# Redesigning a nanobody against ribosomal protein uS17

The surface this nanobody covered was mostly β-strand, a patch of small hydrophobic and hydroxyl-bearing side chains interspersed with positive charges, with a helix at one edge. It belonged to the small ribosomal subunit protein uS17 from *Prochlorococcus marinus* subsp. *pastoris*.

Target sequence: MALKERIGTVVSDKMDKTVVVAVINRYPHPTYKKIVSKTTRYKAHDPENSCVLGDRVKIKETRPLSAHKRWAIEEILNKTIMSKEDKK

Starting nanobody: QVQLQESGGGLVQAGGSLRLSCAASGTTGIIDWAGWYRQAPGKEREFVATIYSDGITYYADSVKGRFTISRDNAKNTVYLQMNSLKPEDTAVYYCAVDLYNPRTGIIPYGYWGQGTQVTVSS

Here is the predicted structure of the unmutated complex.
């Protein structure tokens, strides 16, 4: 089974071990065929509370963790905070 | 190669306004996502605002109602309108973008500008 990956921005980090990630998707319109874009918000599991508001992240589809949480943080691509001490 | 040119910073009195610009050049890519971040002396860089290519925006709570992010697709440029400025807004402001390459479908990540200084005096 191929699991989906998405890239987005952390737009809420107020919940314990969960962040909201805003992801833009591009797809052809089923009727008109031109490419359209839509931003969707996903809840993603962040078990170490490592994400902060504004981080660019890759999320990966998982088993349902709850009714509203089917995604987890796979990688932080660009941290809002450029702290190298946190990654040493 | 890709270049981000930030402009519009400067010194302004509290209550004043500034408009920052971030222009992408050296690319045929289209801005897919853009964000503004800021870093005050002695503090960590913080998120300010972001805009996606479908027009959806997000703002940090500290700037909501005062700052507006916008874009001009024809100029491949992102703007940050900053109104009702406070001394607490003093920082170096950084632009970041993701560029969509319509030829390949690839979105290279994490282009950053060099920063522009905004100083708000009381």

Nothing here was made or tested in a lab: every structure and binding effect is a prediction. Numbering runs sequentially along each chain, without an antibody numbering scheme. At each step, a script mutated the working design, the best nanobody so far, and the variant was compared with it.

## Step 1: Trp33Phe, Tyr58Val, Tyr109Phe

In CDR1, Trp33 hydrogen-bonded to the target's Thr9 and lay against its Arg56. Tyr58 in CDR2 covered the target's Val11, Ala22 and Arg41, while Tyr109 in CDR3 grazed its Asn78.

Predicted affinity following these mutations turned out far lower, and they were dropped. No reliable pose emerged. Phenylalanine cannot reproduce tryptophan's hydrogen bond, which may have mattered, but any of the changes could have contributed.

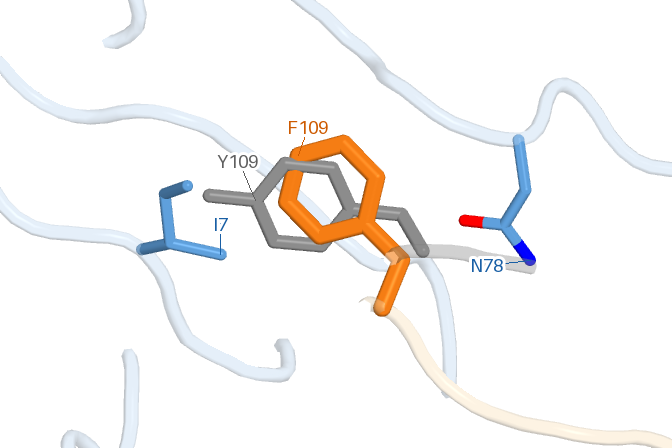
Tyr109Phe near the target's Ile7 and Asn78, with the old side chain gray, the new one orange and target residues blue. Each close-up shows one of several predicted models, with close polar atoms joined by dashes; the discussion ignores those that don't recur across predictions.

## Step 2: Trp33Gln, Ser53Ala

Trp33, the partner of the target's Thr9 and Arg56, changed along with CDR2's Ser53, which hydrogen-bonded to the target's Arg26.

When these were introduced, the modeled complex was about as tight as before, and the working design stayed. Gln33 kept a hydrogen bond to Thr9, suggesting that a polar group could stand in for the large ring. Ala53 only brushed the target's Ile24 and Ser37, and the binder's Tyr52 lost its bond to the Thr9 side chain.

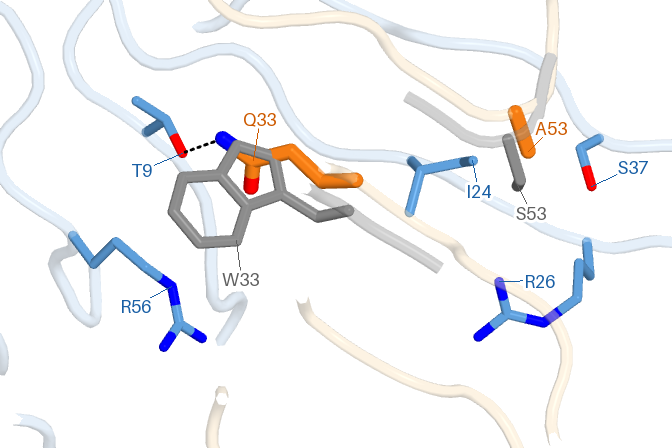
Trp33Gln and Ser53Ala with the target's Thr9, Ile24, Arg26, Ser37 and Arg56.

## Step 3: Asp54Gly, Ile56Ser

Asp54 in CDR2 rested against the target's Lys38 and Thr39, hydrogen-bonding to both the backbone and side chain of Thr39. Ile56 leaned on the same threonine.

Modeling suggested that the pair greatly loosened binding, and neither was kept. The variant had no convincing pose. Glycine has no side chain to accept hydrogen bonds, so a lost grip on Thr39 was a plausible cause.

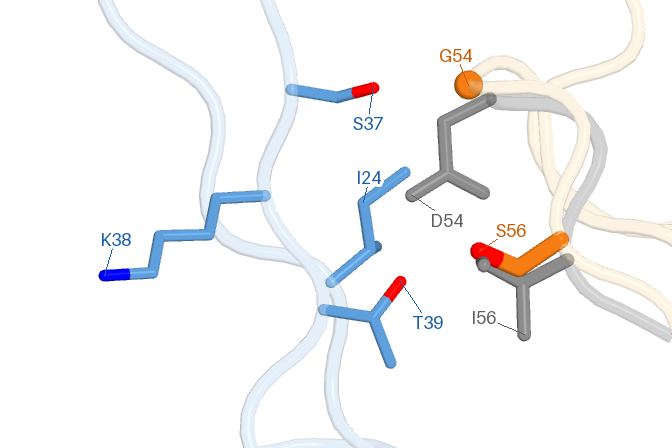
Asp54Gly and Ile56Ser beside the target's Ile24, Ser37, Lys38 and Thr39.

## Step 4: Asp32Glu, Ile56Ser, Tyr58Phe

Asp32 in CDR1 formed a salt bridge with the target's Arg26. Ile56 touched the target's Thr39, and Tyr58 lay over its Val11, Ala22 and Arg41.

Computed affinity turned out higher, and all three mutations entered the working design. The longer Glu32 kept the salt bridge and also reached Ile24. Ser56 still touched Thr39, Phe58 added Thr39 to tyrosine's contacts, and the binder's Tyr52 gained a hydrogen bond to the target's Arg56. Better packing may explain the shared gain. Ser56's presence here also pointed to Gly54 as the problem in step 3.

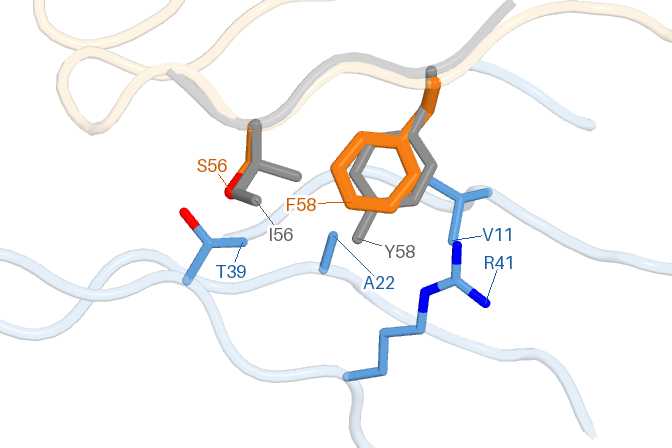
Tyr58Phe and Ile56Ser with the target's Val11, Ala22, Thr39 and Arg41.

## Step 5: Pro108Gln, Tyr109Arg

In CDR3, Pro108 had no lasting contact with the target, while Tyr109 now rested on the target's Leu77.

With these mutations, the predicted complex was tighter, and both were carried forward. Gln108 also stayed clear of the target. Arg109 lay against the target's Ile7, but brought its positive charge near Arg56, and the framework's Tyr37 and Glu44 lost contact with the target's Thr80 and Ile81, respectively. These contacts did not readily explain the gain.

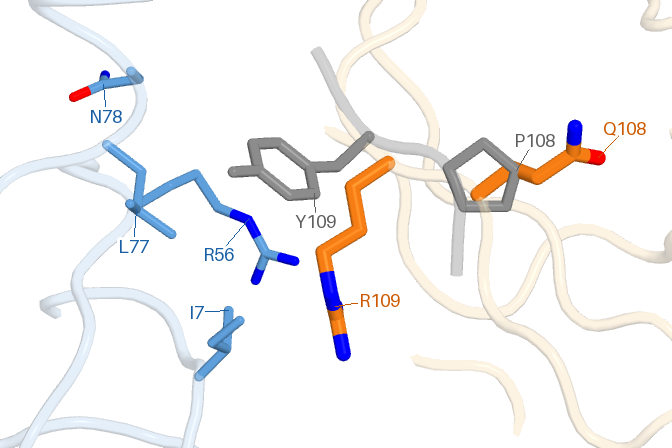
Tyr109Arg and Pro108Gln with the target's Ile7, Arg56, Leu77 and Asn78.

## Step 6: Tyr52Lys, Ser53Gly, Phe58Ala

Tyr52 in CDR2 hydrogen-bonded to the target's backbone at Thr9 and Ala22 and to the Thr9 and Arg56 side chains, while nestling against Ala22, Ile24 and Thr39. Ser53 now just skimmed the target's Ile24, Arg26 and Ser37, and Phe58 covered its Val11, Ala22 and Thr39.

The model indicated much looser binding, so the variant was set aside. It found no dependable pose. Replacing so well-connected a tyrosine with a flexible positive side chain, near the target's arginines, was a likely contributor.

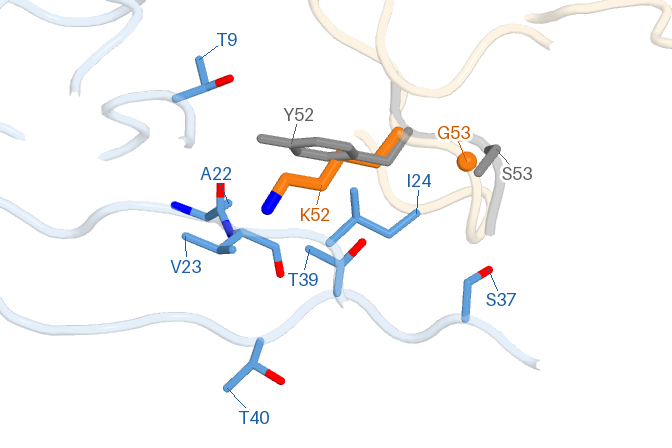
Tyr52Lys and Ser53Gly, laid onto the earlier design's pose, with the target's Thr9, Ala22, Ile24 and Thr39.

## Step 7: Asp54Asn, Phe58Met, Asp98Asn

Asp54 hydrogen-bonded to the target's Thr39 and touched its Ile24, Ser37 and Lys38. Phe58 sat on the target's Val11, Ala22 and Thr39, and CDR3's Asp98 made a salt bridge with its Arg56.

Predicted affinity fell sharply, and the mutations were discarded. No pose could be trusted. Asparagine keeps roughly aspartate's shape without its charge, so losing two acids facing this basic surface may have been costly.

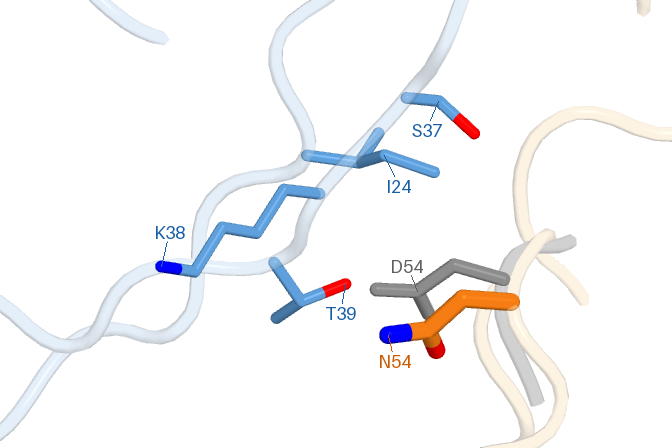
Asp54Asn, laid onto the earlier design's pose, with the target's Ile24, Ser37, Lys38 and Thr39.

## Step 8: Tyr52Pro, Ser53Asp

Tyr52 held hydrogen bonds to the target's Thr9, Ala22 and Arg56, while neighboring Ser53 made only glancing contacts.

When these went in, the computed complex was much weaker, and the working design stood. The pose shifted. Asp53 gained a salt bridge to the target's Arg26 and a hydrogen bond to its Ser37, but Pro52 merely touched Ile24 and Thr39. The new polar contacts apparently could not make up for tyrosine's lost bonds and the displaced pose.

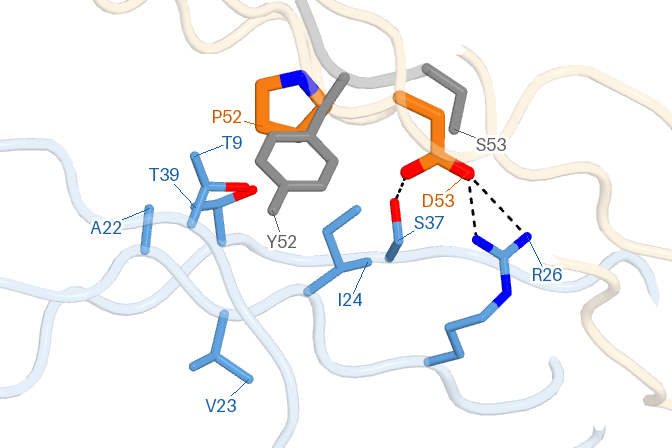
Tyr52Pro and Ser53Asp with the target's Thr9, Ala22, Ile24, Arg26, Ser37 and Thr39.

## Step 9: Phe58Ala, Tyr59Arg

Phe58 covered the target's Val11, Ala22 and Thr39. Next to it, Tyr59 had no consistent contact.

The modeled complex suggested little change in binding, and the pair was not adopted. Ala58 touched only Val11, and Arg59 stayed off the target. The ring at 58 therefore seemed dispensable, unless Arg59 compensated indirectly, making Ala58 an unlikely sole cause of the loss in step 6.

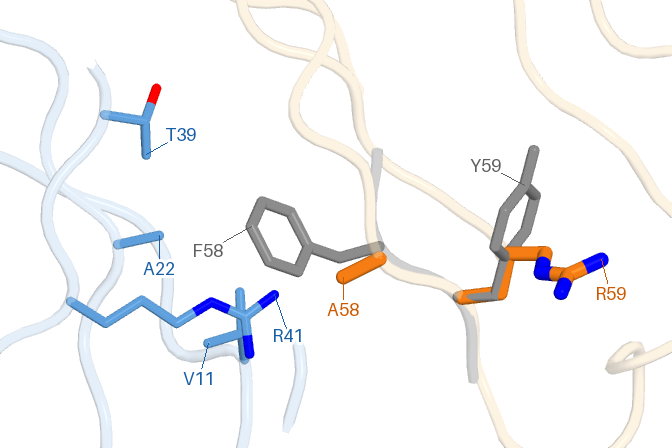
Phe58Ala and Tyr59Arg with the target's Val11, Ala22, Thr39 and Arg41.

## Step 10: Glu32Leu, Ser53Tyr, Asp54Pro

Glu32 paired with the target's Arg26 and touched its Ile24. Ser53 sat lightly near the target's Ser37, and Asp54 hydrogen-bonded to its Thr39.

Expected affinity turned out far lower, and none was kept. In a shifted pose, Leu32 retained Ile24 without the salt bridge, Tyr53 leaned on Ser37, and Pro54 hardly reached it. The binder's Tyr52 also lost its bonds to the target's Thr9 backbone and Arg56. The added nonpolar surface seemed a poor trade for these polar links.

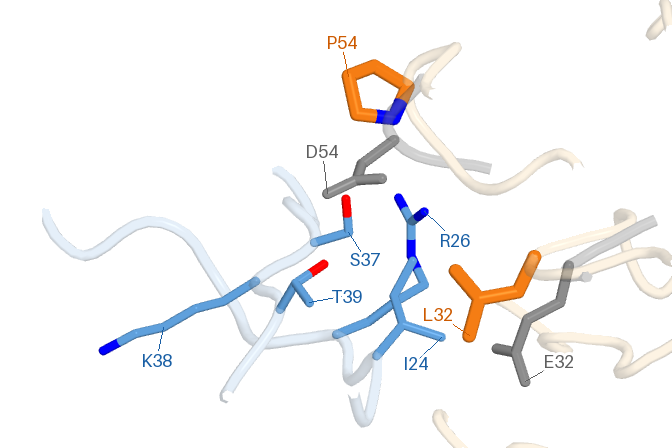
Asp54Pro and Glu32Leu with the target's Ile24, Arg26, Ser37, Lys38 and Thr39.

## Step 11: Asp98Pro, Tyr100Ile, Arg109Lys

In CDR3, Asp98 formed a salt bridge with the target's Arg56, Tyr100 lay against its Arg26, and Arg109 touched its Ile7.

With all three replaced, the predicted complex was far weaker, and the variant was dropped. Its placement on the target was uncertain. Proline removed the salt-bridging acid and might have distorted the loop, though the other changes could share responsibility.

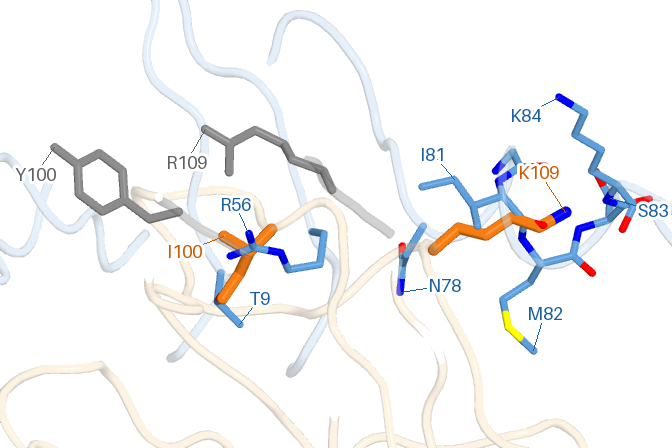
Arg109Lys and Tyr100Ile, laid onto the earlier design's pose, with the target's Thr9, Arg56, Asn78 and Ile81.

## Step 12: Tyr52Leu, Ser56Ala

Tyr52 combined packing with hydrogen bonds to the target's Thr9, Ala22 and Arg56. Ser56 rested against the target's Thr39.

Modeling suggested that these mutations loosened binding, so the working design remained. Leu52 still touched Ile24 and Thr39 but made no hydrogen bonds, and the binder's Ser53 gained one to the target's Ser37. Since Ala56 preserved its Thr39 contact, the missing tyrosine was the likelier cause.

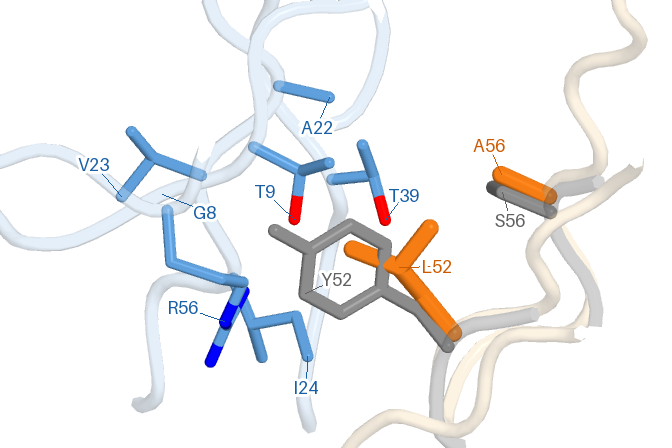
Tyr52Leu and Ser56Ala with the target's Thr9, Ala22, Ile24, Thr39 and Arg56.

## Step 13: Glu32Asp, Arg109Tyr

These mutations restored two starting residues. Glu32 touched the target's Ile24 and Arg26, and Arg109 lay on its Ile7, near its Arg56.

Computed affinity came out lower, and both reversions were rejected. Asp32 kept the salt bridge but lost Ile24, while Tyr109 held on to Ile7. The framework's Arg45 gained contacts with the target's Lys79 and Thr80, but the binder's Tyr52 lost its bond to Arg56. The shorter acid may have contributed.

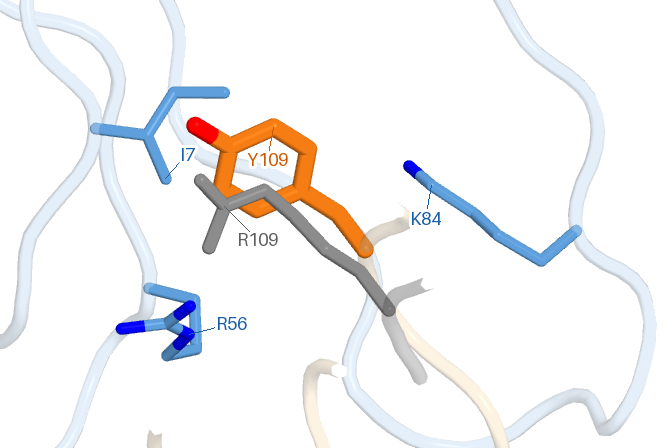
Arg109Tyr with the target's Ile7, Arg56 and Lys84.

## Step 14: Trp33Ile, Phe58Leu, Tyr100Phe

Trp33 contacted the target's Thr9 and Arg56, Phe58 its Val11, Ala22 and Thr39, and Tyr100 its Arg26.

When these were introduced, the modeled complex was much weaker, and they were not retained. There was no credible pose. Isoleucine at 33, like phenylalanine earlier and unlike glutamine, could not hydrogen-bond to Thr9, a consistent but unproven explanation.

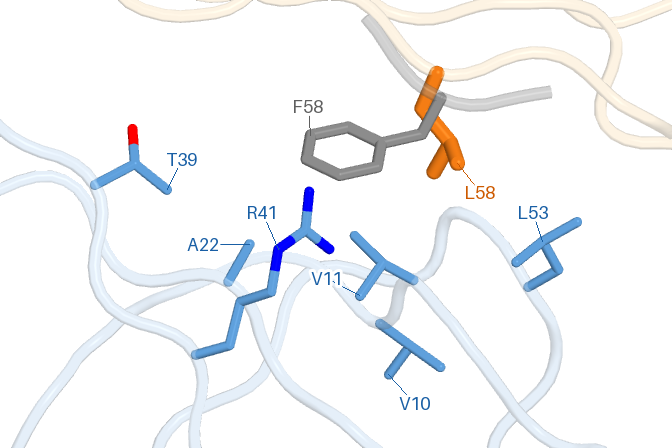
Phe58Leu with the target's Val11, Ala22, Thr39 and Arg41.

## Step 15: Glu32Asp, Arg109Asn

Glu32 spanned the target's Ile24 and Arg26, while Arg109 rested on its Ile7.

The model pointed to looser binding, and the working design was unchanged. Asp32 again held Arg26 without reaching Ile24, and Asn109 only grazed the target's Ile7 and Arg56. Both shorter side chains gave up packing, which could explain the loss, but neither was tried alone.

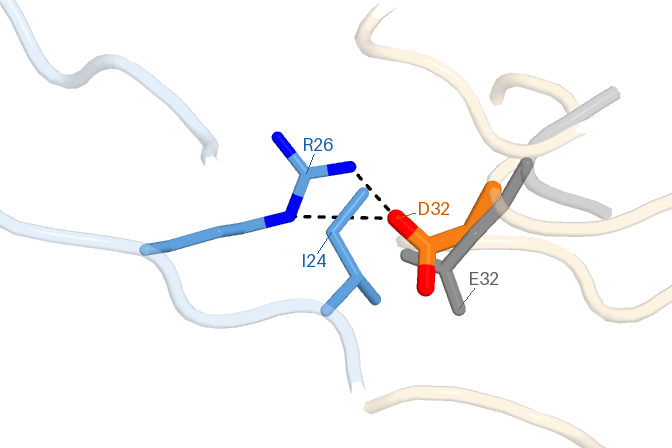
Glu32Asp with the target's Ile24 and Arg26.

## Step 16: Tyr52Phe, Asp98Ala

Tyr52 hydrogen-bonded to the target's Thr9, Ala22 and Arg56, and Asp98 formed a salt bridge with that same arginine.

Predicted affinity turned out far lower, and the pair was discarded. No reliable pose was found. Removing the hydroxyl and the carboxylate took away both polar partners of Arg56, a plausible reason for the loss.

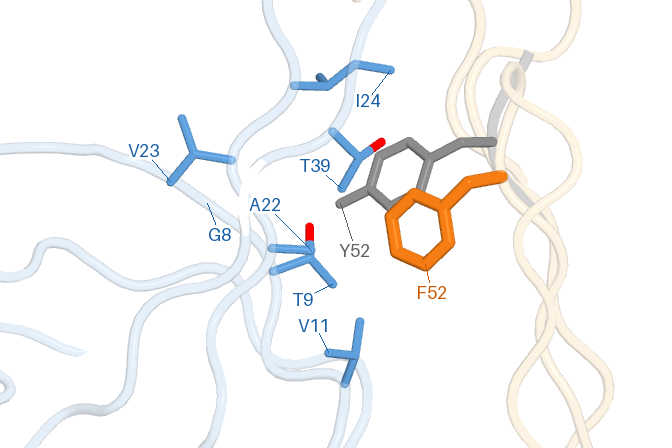
Tyr52Phe with the target's Thr9, Val11, Ala22, Ile24 and Thr39.

## What this target wants from a binder

The best design came from step 5 and carried Asp32Glu, Ile56Ser, Tyr58Phe, Pro108Gln and Tyr109Arg. It was predicted to bind far better than the start, with moderate confidence in its interface.

Final nanobody: QVQLQESGGGLVQAGGSLRLSCAASGTTGIIEWAGWYRQAPGKEREFVATIYSDGSTFYADSVKGRFTISRDNAKNTVYLQMNSLKPEDTAVYYCAVDLYNPRTGIIQRGYWGQGTQVTVSS

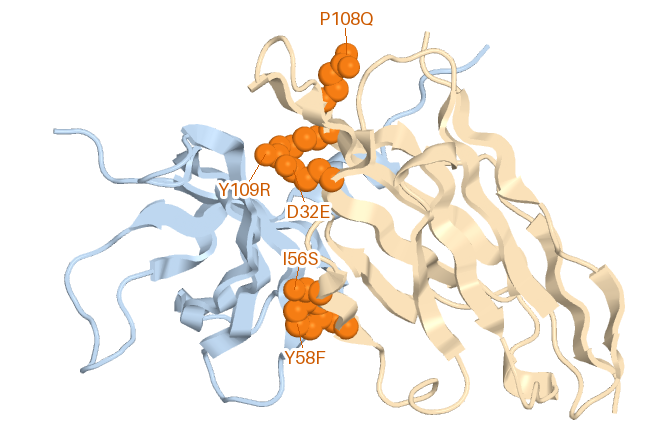
The final complex, with the target pale blue, the binder pale orange and side chains that differ from the start as orange spheres.

Because mutations came in groups, the lessons for single positions are inferences. The predictions favor tyrosine at binder position 52, bonding to the target's Thr9, Ala22 and Arg56, and a hydrogen-bonding side chain at 33 for Thr9. They also favor acids: Asp54 at the target's Thr39, Asp98 at its Arg56, and Glu32, long enough to reach both its Arg26 and Ile24.

Binder positions 56 and 58 appeared to tolerate small side chains, and Arg109 with Gln108 was favored for unclear reasons. The framework stayed unmutated, with Tyr37 and Phe47 on the target's Gly54, Asp61 paired with its Lys14, and Arg45 and Trp112 against its helix.

Above all, the predictions favor keeping the polar links intact. Every variant that replaced the binder's Tyr52, Asp54 or Asp98, or put a purely nonpolar side chain at 33, was predicted to bind more weakly.